The target is the DHHA1 domain-containing protein from Archaea.

Target sequence: MVRYLHPELPFICVNESEGILKVSARGTRELVSKGLDLSFALREAAGAVSGNGGGHNVASGASIPLGSTEEFLSIADRIIGEQLRKNASGKAK

Starting binder, the first template: DLYGREEGDDYSLRLWIRNEGDYWRLIVRLNVRAGGTGSSLTVVIFSRDKDLLKEVADKILEAVKNEKNPSKLAELIENILEDIVDELNN

Folding the sequences together gives this model.
């Protein structure tokens, strides 16, 4: 079984430095073709915490208020989890 | 459960791998207290392949062990993840 044939490593980084919370997210083109949409996930999650988010479906960013990291990640994680669950319909090999 | 950790005078790093049913999650928490203003990095990484997440976690742990400047740790971790995703894209 070849691990490198499973392109399922979307990630979200929240970097807090000097009173600024910057978010970045990355995914793969294969996951996007199967329903991953990071721009949607970051836009929705950032909007819910009074931040701003968006970008491309494989590479997105956001700015969110100090103290909102856990709430933002909880929302984004739920959205991405739902996106990944929809893609699981093709999981049988 | 806690998968791994690294600690230095000016930083702490902790990693967890958790089962979420249909997929696994690697959670990375870095706190840096160098200089006076603290900083933190939180990363959540998703995969249906737990062994792939272990490989990612091990790469992060080893890279952090070898980095002597705590202010570079967040960029180091982000660069590792970017490189892995770039490899998966082609």
């Amino acid at each position: 079984m070849v691990r490198y044939l499973h392109p399922e490593l979307p990630f979200i980084c929240v970097n807090e430095s000097e009173g600024i919370l910057k978010v970045s997210a990355r995914g793969t083109r294969e996951l996007v073709s199967k329903g991953l949409d990071l721009s949607f996930a970051l836009r929705e999650a950032a909007g819910a915490v009074s931040g701003n988010g968006g970008g491309h479906n494989v590479a997105s960013g956001a700015s969110i208020p100090l103290g909102s990291t856990e709430e933002f990640l909880s929302i984004a994680d739920r959205i991405i989890g739902e996106q990944l669950r929809k893609n699981a319909s093709g999981k049988a090999k | 459960d806690l998968y791994g950790r690294e600690e230095g005078d000016d930083y702490s790093l902790r990693l967890w791998i958790r089962n979420e049913g249909d997929y696994w999650r690697l959670i990375v928490r870095l706190n840096v207290r160098a200089g006076g203003t603290g900083s933190s990095l939180t990363v959540v990484i998703f995969s249906r392949d737990k062994d792939l997440l272990k490989e990612v976690a091990d790469k992060i742990l080893e890279a952090v062990k070898n980095e002597k400047n705590p202010s570079k740790l967040a960029e180091l971790i982000e660069n590792i993840l970017e490189d892995i995703v770039d490899e998966l894209n082609n």

Every structure and every binding effect described here is a computer prediction, and none has been measured in an experiment.

## Mutant 1: Y23F and V43R

Binder Tyr23 sits in a loop and Val43 in the middle of strand 4. What happens if they become phenylalanine and arginine?

A large predicted loss of affinity follows, and the template stays as it is. In the template, Val43 packs against target Phe11 and Cys13, while Tyr23 rests on target Gly81. The mutant has no reliably placed interface, so its new contacts can't be read. A charged arginine probably sits poorly against Phe11 and Cys13, though the pair doesn't show how much Y23F contributes.

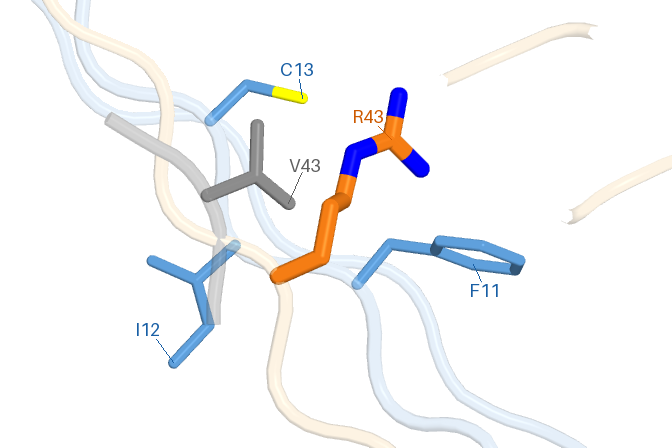
Close-up of V43R with the old side chain in gray, the new one in orange and target residues Phe11, Ile12 and Cys13 in blue. Here and below, any dashes link polar atoms that lie close in one sampled model; the text counts only contacts that most of the models share.

## Mutant 2: V43H and D51R

Would histidine serve better at position 43, combined with arginine in place of Asp51 on helix 1?

This pair is predicted to be strongly damaging, and the template is kept. Val43 again gives up its place against target Phe11 and Cys13, whereas Asp51 has no steady target contact to lose. The model is again too uncertain to show what the new residues touch. Histidine's polarity may suit this spot badly, but the two mutations are not separated.

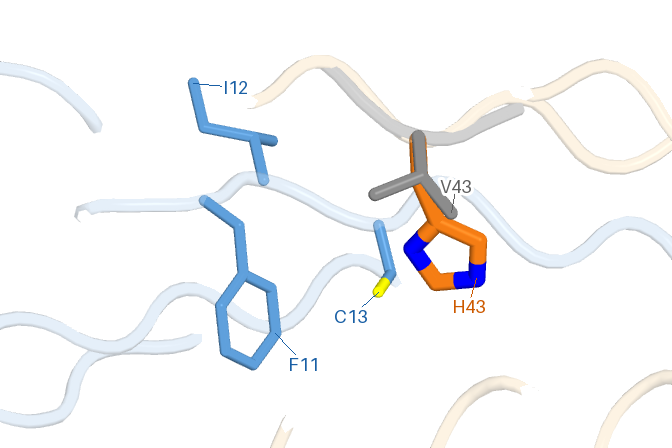
Close-up of V43H, laid onto the earlier design's pose, with target residues Phe11, Ile12 and Cys13.

## Mutant 3: V43A and V44L

Suppose Val43 shrinks to alanine while its strand 4 neighbor Val44 grows to leucine. How does the balance fall?

Predicted affinity increases, and both mutations enter the template. Ala43 keeps target Cys13 but gives up Phe11. Leu44 retains the backbone hydrogen bond with target Ile12 and the packing on Leu73, and now also packs on Ile12 and Asp77. Leucine's extra bulk plausibly accounts for the wider contact, although the gain belongs to the pair.

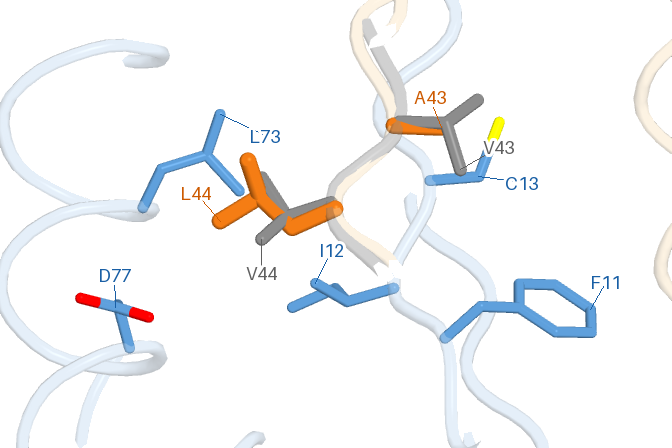
Close-up of V44L and V43A with target residues Phe11, Ile12, Cys13, Leu73 and Asp77.

## Mutant 4: L41R and R48H

Can strand 4 accept arginine at Leu41 if Arg48, in the loop that follows, becomes histidine?

The combination is expected to reduce affinity, so neither mutation is kept. Leu41 packs on target Cys13; Arg41 instead packs on and hydrogen-bonds to target Asn15. Arg48 has a salt bridge with target Glu8 and a hydrogen bond to the backbone of Leu84. His48 loses both but hydrogen-bonds to Glu8 and packs on Glu8, Leu84 and Ala88. Both new residues are well engaged, so the contacts at these positions don't explain the loss.

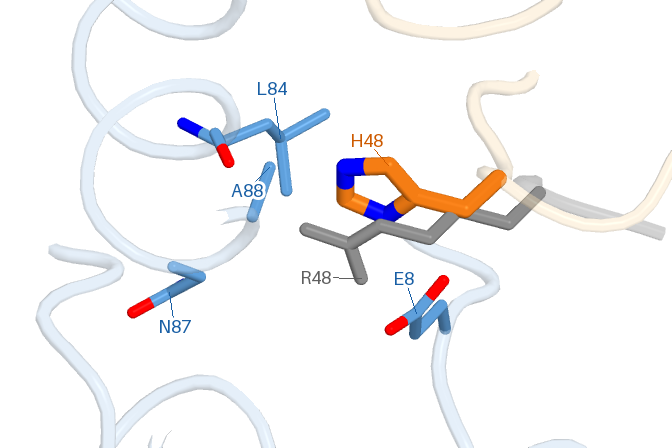
Close-up of R48H with target residues Glu8, Leu84, Asn87 and Ala88.

## Mutant 5: D51Y

Does a large aromatic residue at binder position 51, on helix 1, find something to hold?

Predicted affinity is essentially unchanged, and the template stands. Asp51 makes only a glancing contact with target Arg3, and Tyr51 makes no steady one. With so little contact before or after, a neutral result is unsurprising.

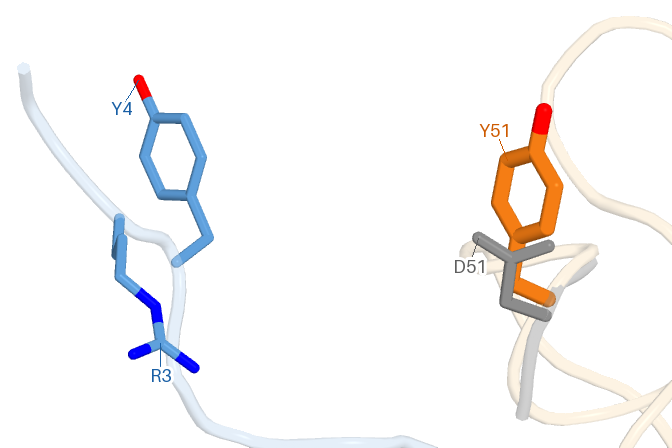
Close-up of D51Y with target residues Arg3 and Tyr4.

## Mutant 6: R48S and P70V

How much does the template depend on Arg48? Here it becomes serine, while Pro70 on helix 2 becomes valine.

The pair is predicted to be tolerated, with no clear change, and the template remains. Arg48 loses its salt bridge with target Glu8, its hydrogen bond to the backbone of Leu84 and its packing on Glu8 and Ala88; Ser48 merely brushes His6. Position 70 has no steady target contact in either version. The contacts don't reveal why losing so many interactions costs so little.

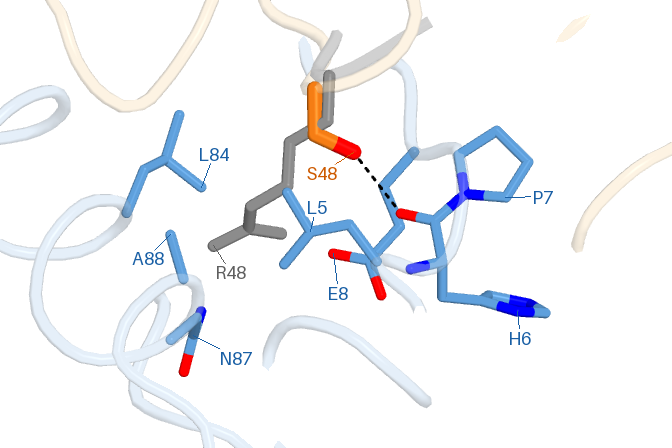
Close-up of R48S with target residues Leu5, His6, Pro7, Glu8, Leu84, Asn87 and Ala88.

## Mutant 7: L44Q and E82L

What if Leu44 turns polar, as glutamine, while Glu82 on helix 2 turns greasy, as leucine?

A large loss is predicted, and both mutations are dropped. Gln44 keeps the backbone hydrogen bond with target Ile12, but the packing on Ile12, Leu73 and Asp77 disappears. Leu82 still packs on target Phe11 and adds Arg26. Replacing a hydrophobic side chain with a polar one at 44 is a likely contributor, but the pair leaves the share of each mutation open.

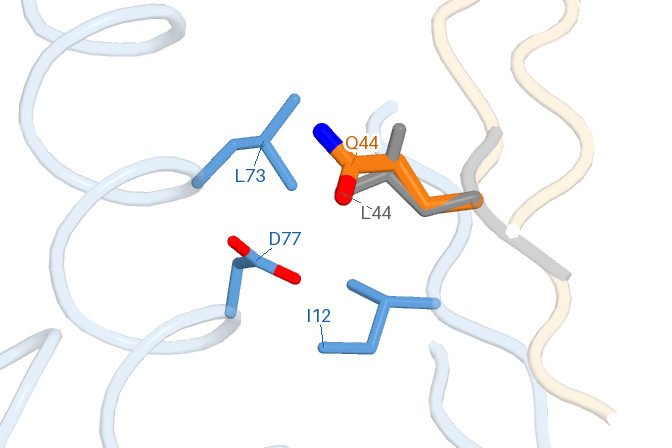
Close-up of L44Q with target residues Ile12, Leu73 and Asp77.

## Mutant 8: R25Y and L44F

Could aromatic residues replace both Arg25, on strand 3, and Leu44?

They are predicted to be highly damaging together, so the template is unchanged. Arg25 forms a salt bridge with target Asp77, and Tyr25 has no steady contact. Phe44 preserves the backbone hydrogen bond with target Ile12 but not leucine's packing on Ile12, Leu73 and Asp77. Losing a positive charge opposite Asp77 probably hurts, alongside the lost packing.

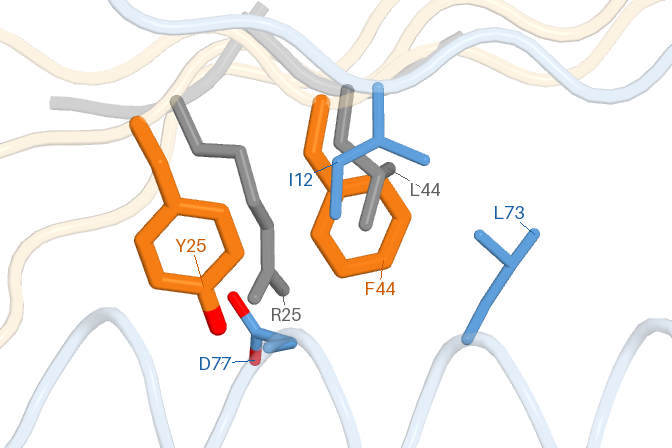
Close-up of L44F and R25Y with target residues Ile12, Leu73 and Asp77.

## Mutant 9: T42D and R48M

Thr42 lies on strand 4. Does it matter if it becomes aspartate while Arg48 becomes methionine?

No clear change in predicted affinity appears, and the template is retained. Asp42 keeps the backbone hydrogen bond with target Val14 but trades packing on Leu73 for packing on Thr69. Met48 keeps only the contact with target Ala88, losing the polar links to Glu8 and Leu84. As at Ser48, the lost contacts bring no matching penalty.

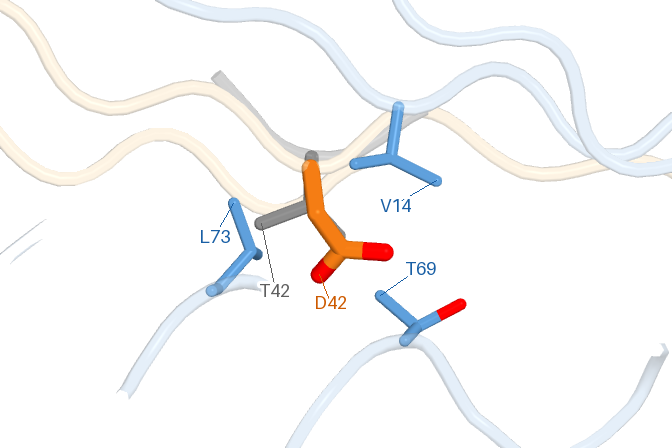
Close-up of T42D with target residues Val14, Thr69 and Leu73.

## Mutant 10: F46R

Phe46, on strand 4, packs on target Pro10, Asp77, Ile80 and Leu84. Should a charged arginine take its place?

Yes: this single mutation brings a large predicted gain and joins the template. Arg46 keeps the backbone hydrogen bond with target Pro10 and the packing there. It gives up Ile80 and Leu84, but forms a salt bridge with Asp77 and a hydrogen bond to that residue's backbone. Pairing opposite charges is the likely benefit. Elsewhere, binder Arg48 now reaches target His6, and Glu55 hydrogen-bonds to Tyr4.

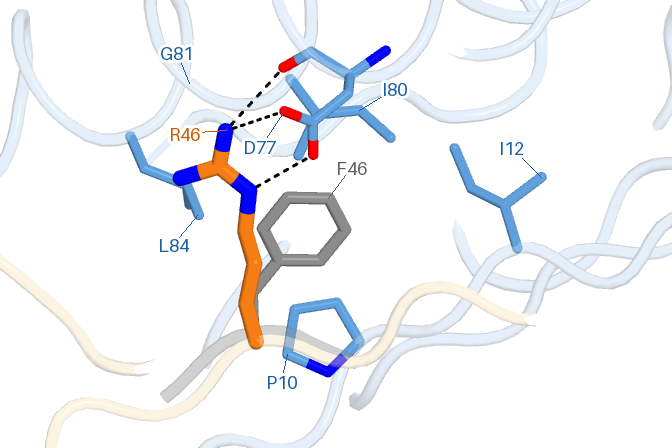
Close-up of F46R with target residues Pro10, Ile12, Asp77, Ile80, Gly81 and Leu84.

## Mutant 11: A43L and E78M

With Arg46 in place, is there room for a larger Leu43, together with methionine at Glu78 on helix 2?

Predicted affinity decreases, and the template holds. Leu43 packs on target Phe11 as well as Cys13. Glu78 gives up its hydrogen bond to target Ser24, and Met78 packs on Phe11 and Cys13 instead. Extra hydrophobic contact evidently isn't enough; the lost polar bond may matter, but the mutations are not tested apart.

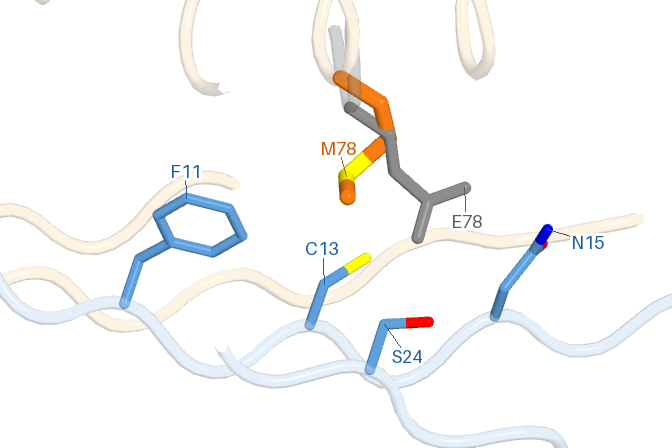
Close-up of E78M with target residues Phe11, Cys13, Asn15 and Ser24.

## Mutant 12: R48S and A74K

Arg48 now bonds to target His6 and Glu8, but lies near the like-charged Lys34. Is serine acceptable here, with lysine replacing Ala74 on helix 2?

The mutant is predicted to perform about as well as the template, which stays. Ser48 only grazes target Glu8. Lys74 packs on and hydrogen-bonds to target Asn15, and also hydrogen-bonds to the backbone of Glu16, where Ala74 has barely any contact. New bonds at 74 may offset those lost at 48.

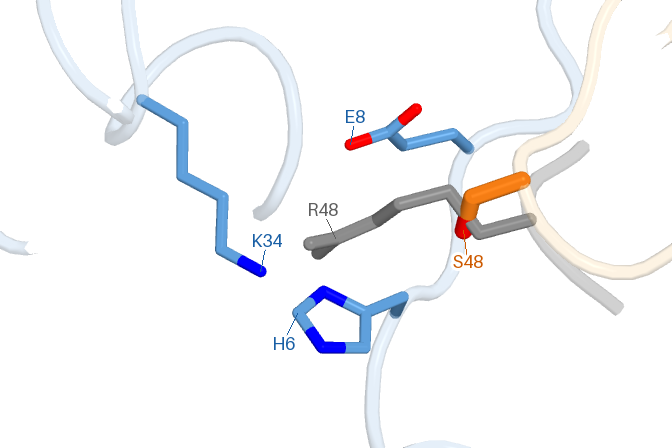
Close-up of R48S with target residues His6, Glu8 and Lys34.

## Mutant 13: R29E and S40T

What follows from reversing the charge of Arg29, on strand 3, and adding a little bulk at Ser40, on strand 4?

The pair is predicted to be damaging, and neither mutation is adopted. Arg29 lightly touches target Glu70, while Glu29 has no steady contact. Thr40 maintains the backbone hydrogen bond with target Glu16. Placing a negative charge near Glu70 is probably unhelpful, though S40T can't be excluded as a cause.

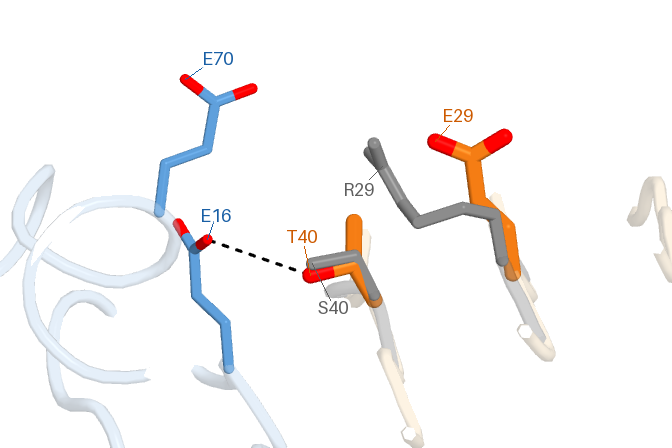
Close-up of S40T and R29E with target residues Glu16 and Glu70.

## Mutant 14: E78A and L88E

On helix 2, can Glu78 be trimmed to alanine and Leu88 replaced by glutamate?

A large drop in affinity is predicted, and the template is preserved. Ala78 loses the packing on target Cys13 and the hydrogen bond to Ser24. Leu88 packs on target Pro7 and Leu9; Glu88 instead bonds to His6, packs on His6 and Thr28, and comes close to the like-charged Glu30. Swapping hydrophobic packing for a charge near Glu30 may be costly, but both mutations remove contacts.

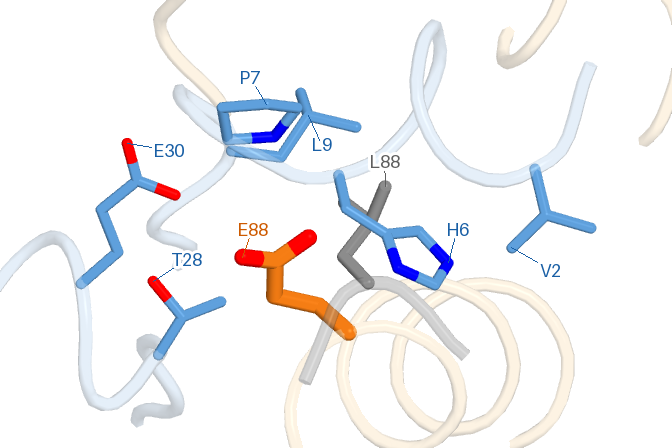
Close-up of L88E with target residues Val2, His6, Pro7, Leu9, Thr28 and Glu30.

## Mutant 15: E82D

Glu82, on helix 2, only lightly touches target Phe11 and Arg26. Is the shorter aspartate, with the same charge, a better fit?

It is expected to reduce affinity, so Glu82 remains. Asp82 actually gains a salt bridge with target Arg26. Yet binder Arg48 loses its hydrogen bond to target His6, Asp49 its packing on Tyr4, and Val56 its packing on Leu9. The local contacts don't explain the result, though these distant losses may contribute.

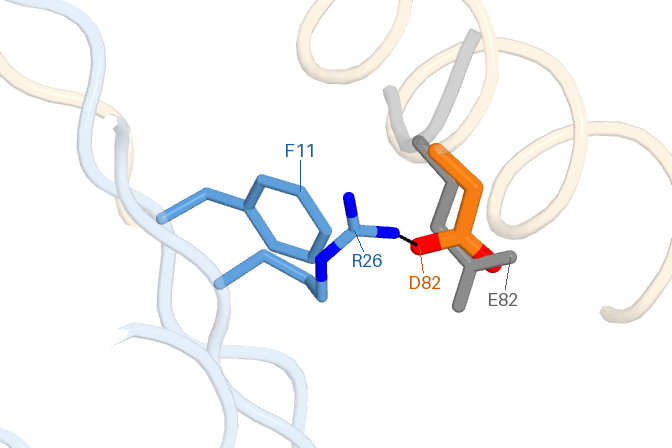
Close-up of E82D with target residues Phe11 and Arg26.

## Mutant 16: D51N and A74L

How do an uncharged Asn51 on helix 1 and a hydrophobic Leu74 on helix 2 compare with the template?

They come with a predicted loss and are not carried forward. Asp51's faint contact with target Tyr4 vanishes. Leu74 packs on target Asn15, which Ala74 barely reaches. A greasy side chain gains little from a polar partner, which may be part of the reason; binder Asp49 and Glu55 also lose contact with Tyr4.

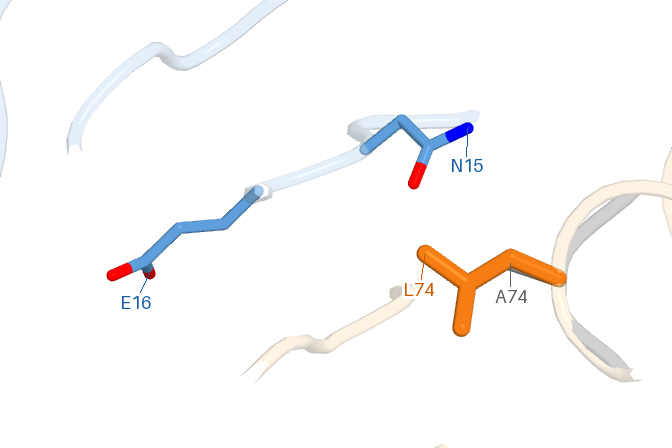
Close-up of A74L with target residues Asn15 and Glu16.

## Mutant 17: E55K

Glu55 on helix 1 hydrogen-bonds to target Tyr4. Can lysine, with the opposite charge, do the same job?

Apparently not: predicted affinity decreases, and the template keeps glutamate. Lys55 has no steady target contact. Binder Asp49 and Leu52 also lose their packing on Tyr4, and Arg48 its hydrogen bond to His6. Since this mutation is alone, the predicted penalty belongs to it, probably through the lost grip on Tyr4.

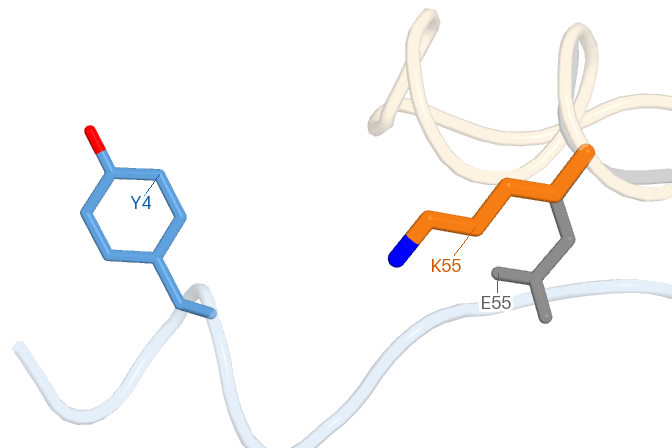
Close-up of E55K with target residue Tyr4.

## Mutant 18: L41A and L52E

What if two leucines go at once, Leu41 on strand 4 becoming alanine and Leu52 on helix 1 becoming glutamate?

The predicted loss is large, and both leucines stay. Leu41 packs on target Cys13, but Ala41 only skims Val14 and Asn15. Leu52 packs on target Tyr4, Pro7 and Leu9; Glu52 packs on Leu5 and hydrogen-bonds to the backbone of His6. Lost hydrophobic packing is the likely common cause, with the shares unresolved.

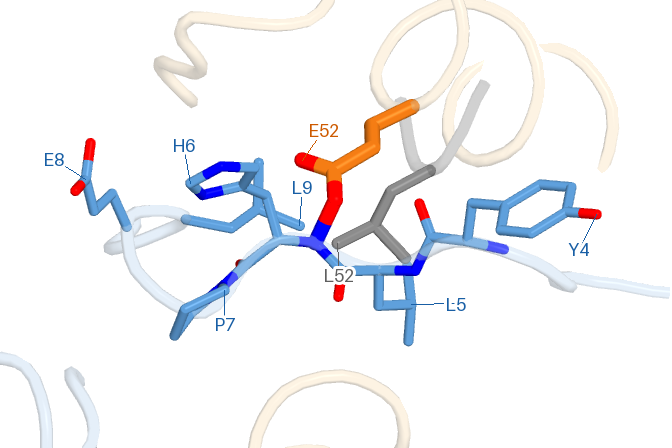
Close-up of L52E with target residues Tyr4, Leu5, His6, Pro7, Glu8 and Leu9.

## Mutant 19: E82H and N89D

Helix 2 changes twice more: Glu82 to histidine, and Asn89, near the binder's end, to aspartate. What is the effect?

The pair is predicted to be advantageous, and both mutations are carried forward. His82 packs firmly on target Phe11 and Arg26, which Glu82 barely touches. Asp89 keeps Asn89's packing on Thr28 and Arg29 and its hydrogen bonds to Arg29, then adds a salt bridge with Arg29. A negative charge naturally suits that arginine, but the gain can't be divided between the two mutations.

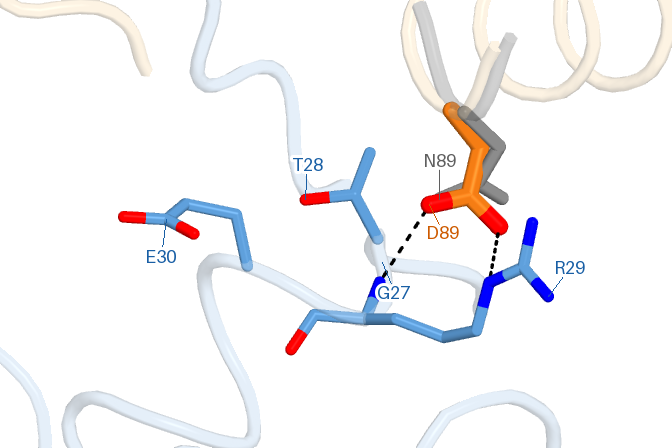
Close-up of N89D with target residues Gly27, Thr28, Arg29 and Glu30.

## The final design

The last template is the best design overall, with a large predicted gain over the start. It carries V43A, V44L, F46R, E82H and N89D.

Final binder: DLYGREEGDDYSLRLWIRNEGDYWRLIVRLNVRAGGTGSSLTALIRSRDKDLLKEVADKILEAVKNEKNPSKLAELIENILHDIVDELDN

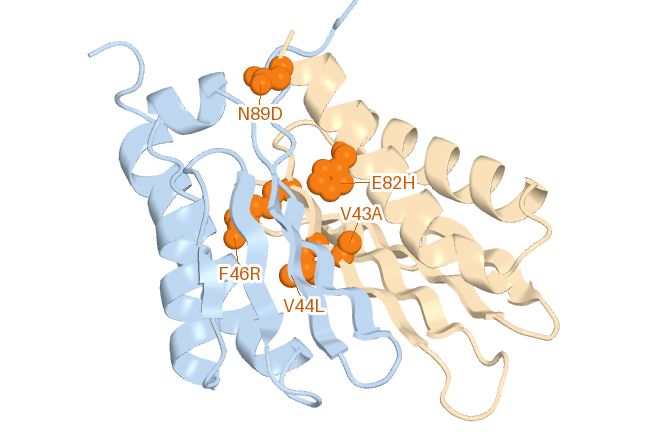
The whole final complex, with the target in pale blue, the binder in pale orange and the side chains that differ from the start as orange spheres.

## What this target wants from a binder

The predictions favor a binder whose strand 4 pairs with the target's strand through backbone hydrogen bonds, with side chains chosen position by position. At 44, leucine suits Ile12 and Leu73; glutamine and phenylalanine both appear in mutants with large losses. At 43, small alanine is favored, while arginine, histidine and leucine all appear in losing pairs. Leucine also looks best at 41, 52 and 88, though its replacements there were never tested alone.

Charge should answer charge. Arginine at 46, facing Asp77, has the clearest support because it was tested alone, and Arg25 meets the same aspartate. Glutamate at 55 is favored for Tyr4, again from a single mutation. Aspartate at 89 suits Arg29, and histidine at 82 packs on Phe11 and Arg26, but those two arrived together. Glutamate at 78, bonded to Ser24, also seems worth keeping.

Position 48 looks forgiving: serine and methionine bring no clear change, and histidine loses only alongside L41R. What to avoid is polar or charged side chains in the hydrophobic patches, negative charge near Glu30 or Glu70, and the assumption that one more contact must mean tighter binding: E82D gains a salt bridge and is still predicted to be worse.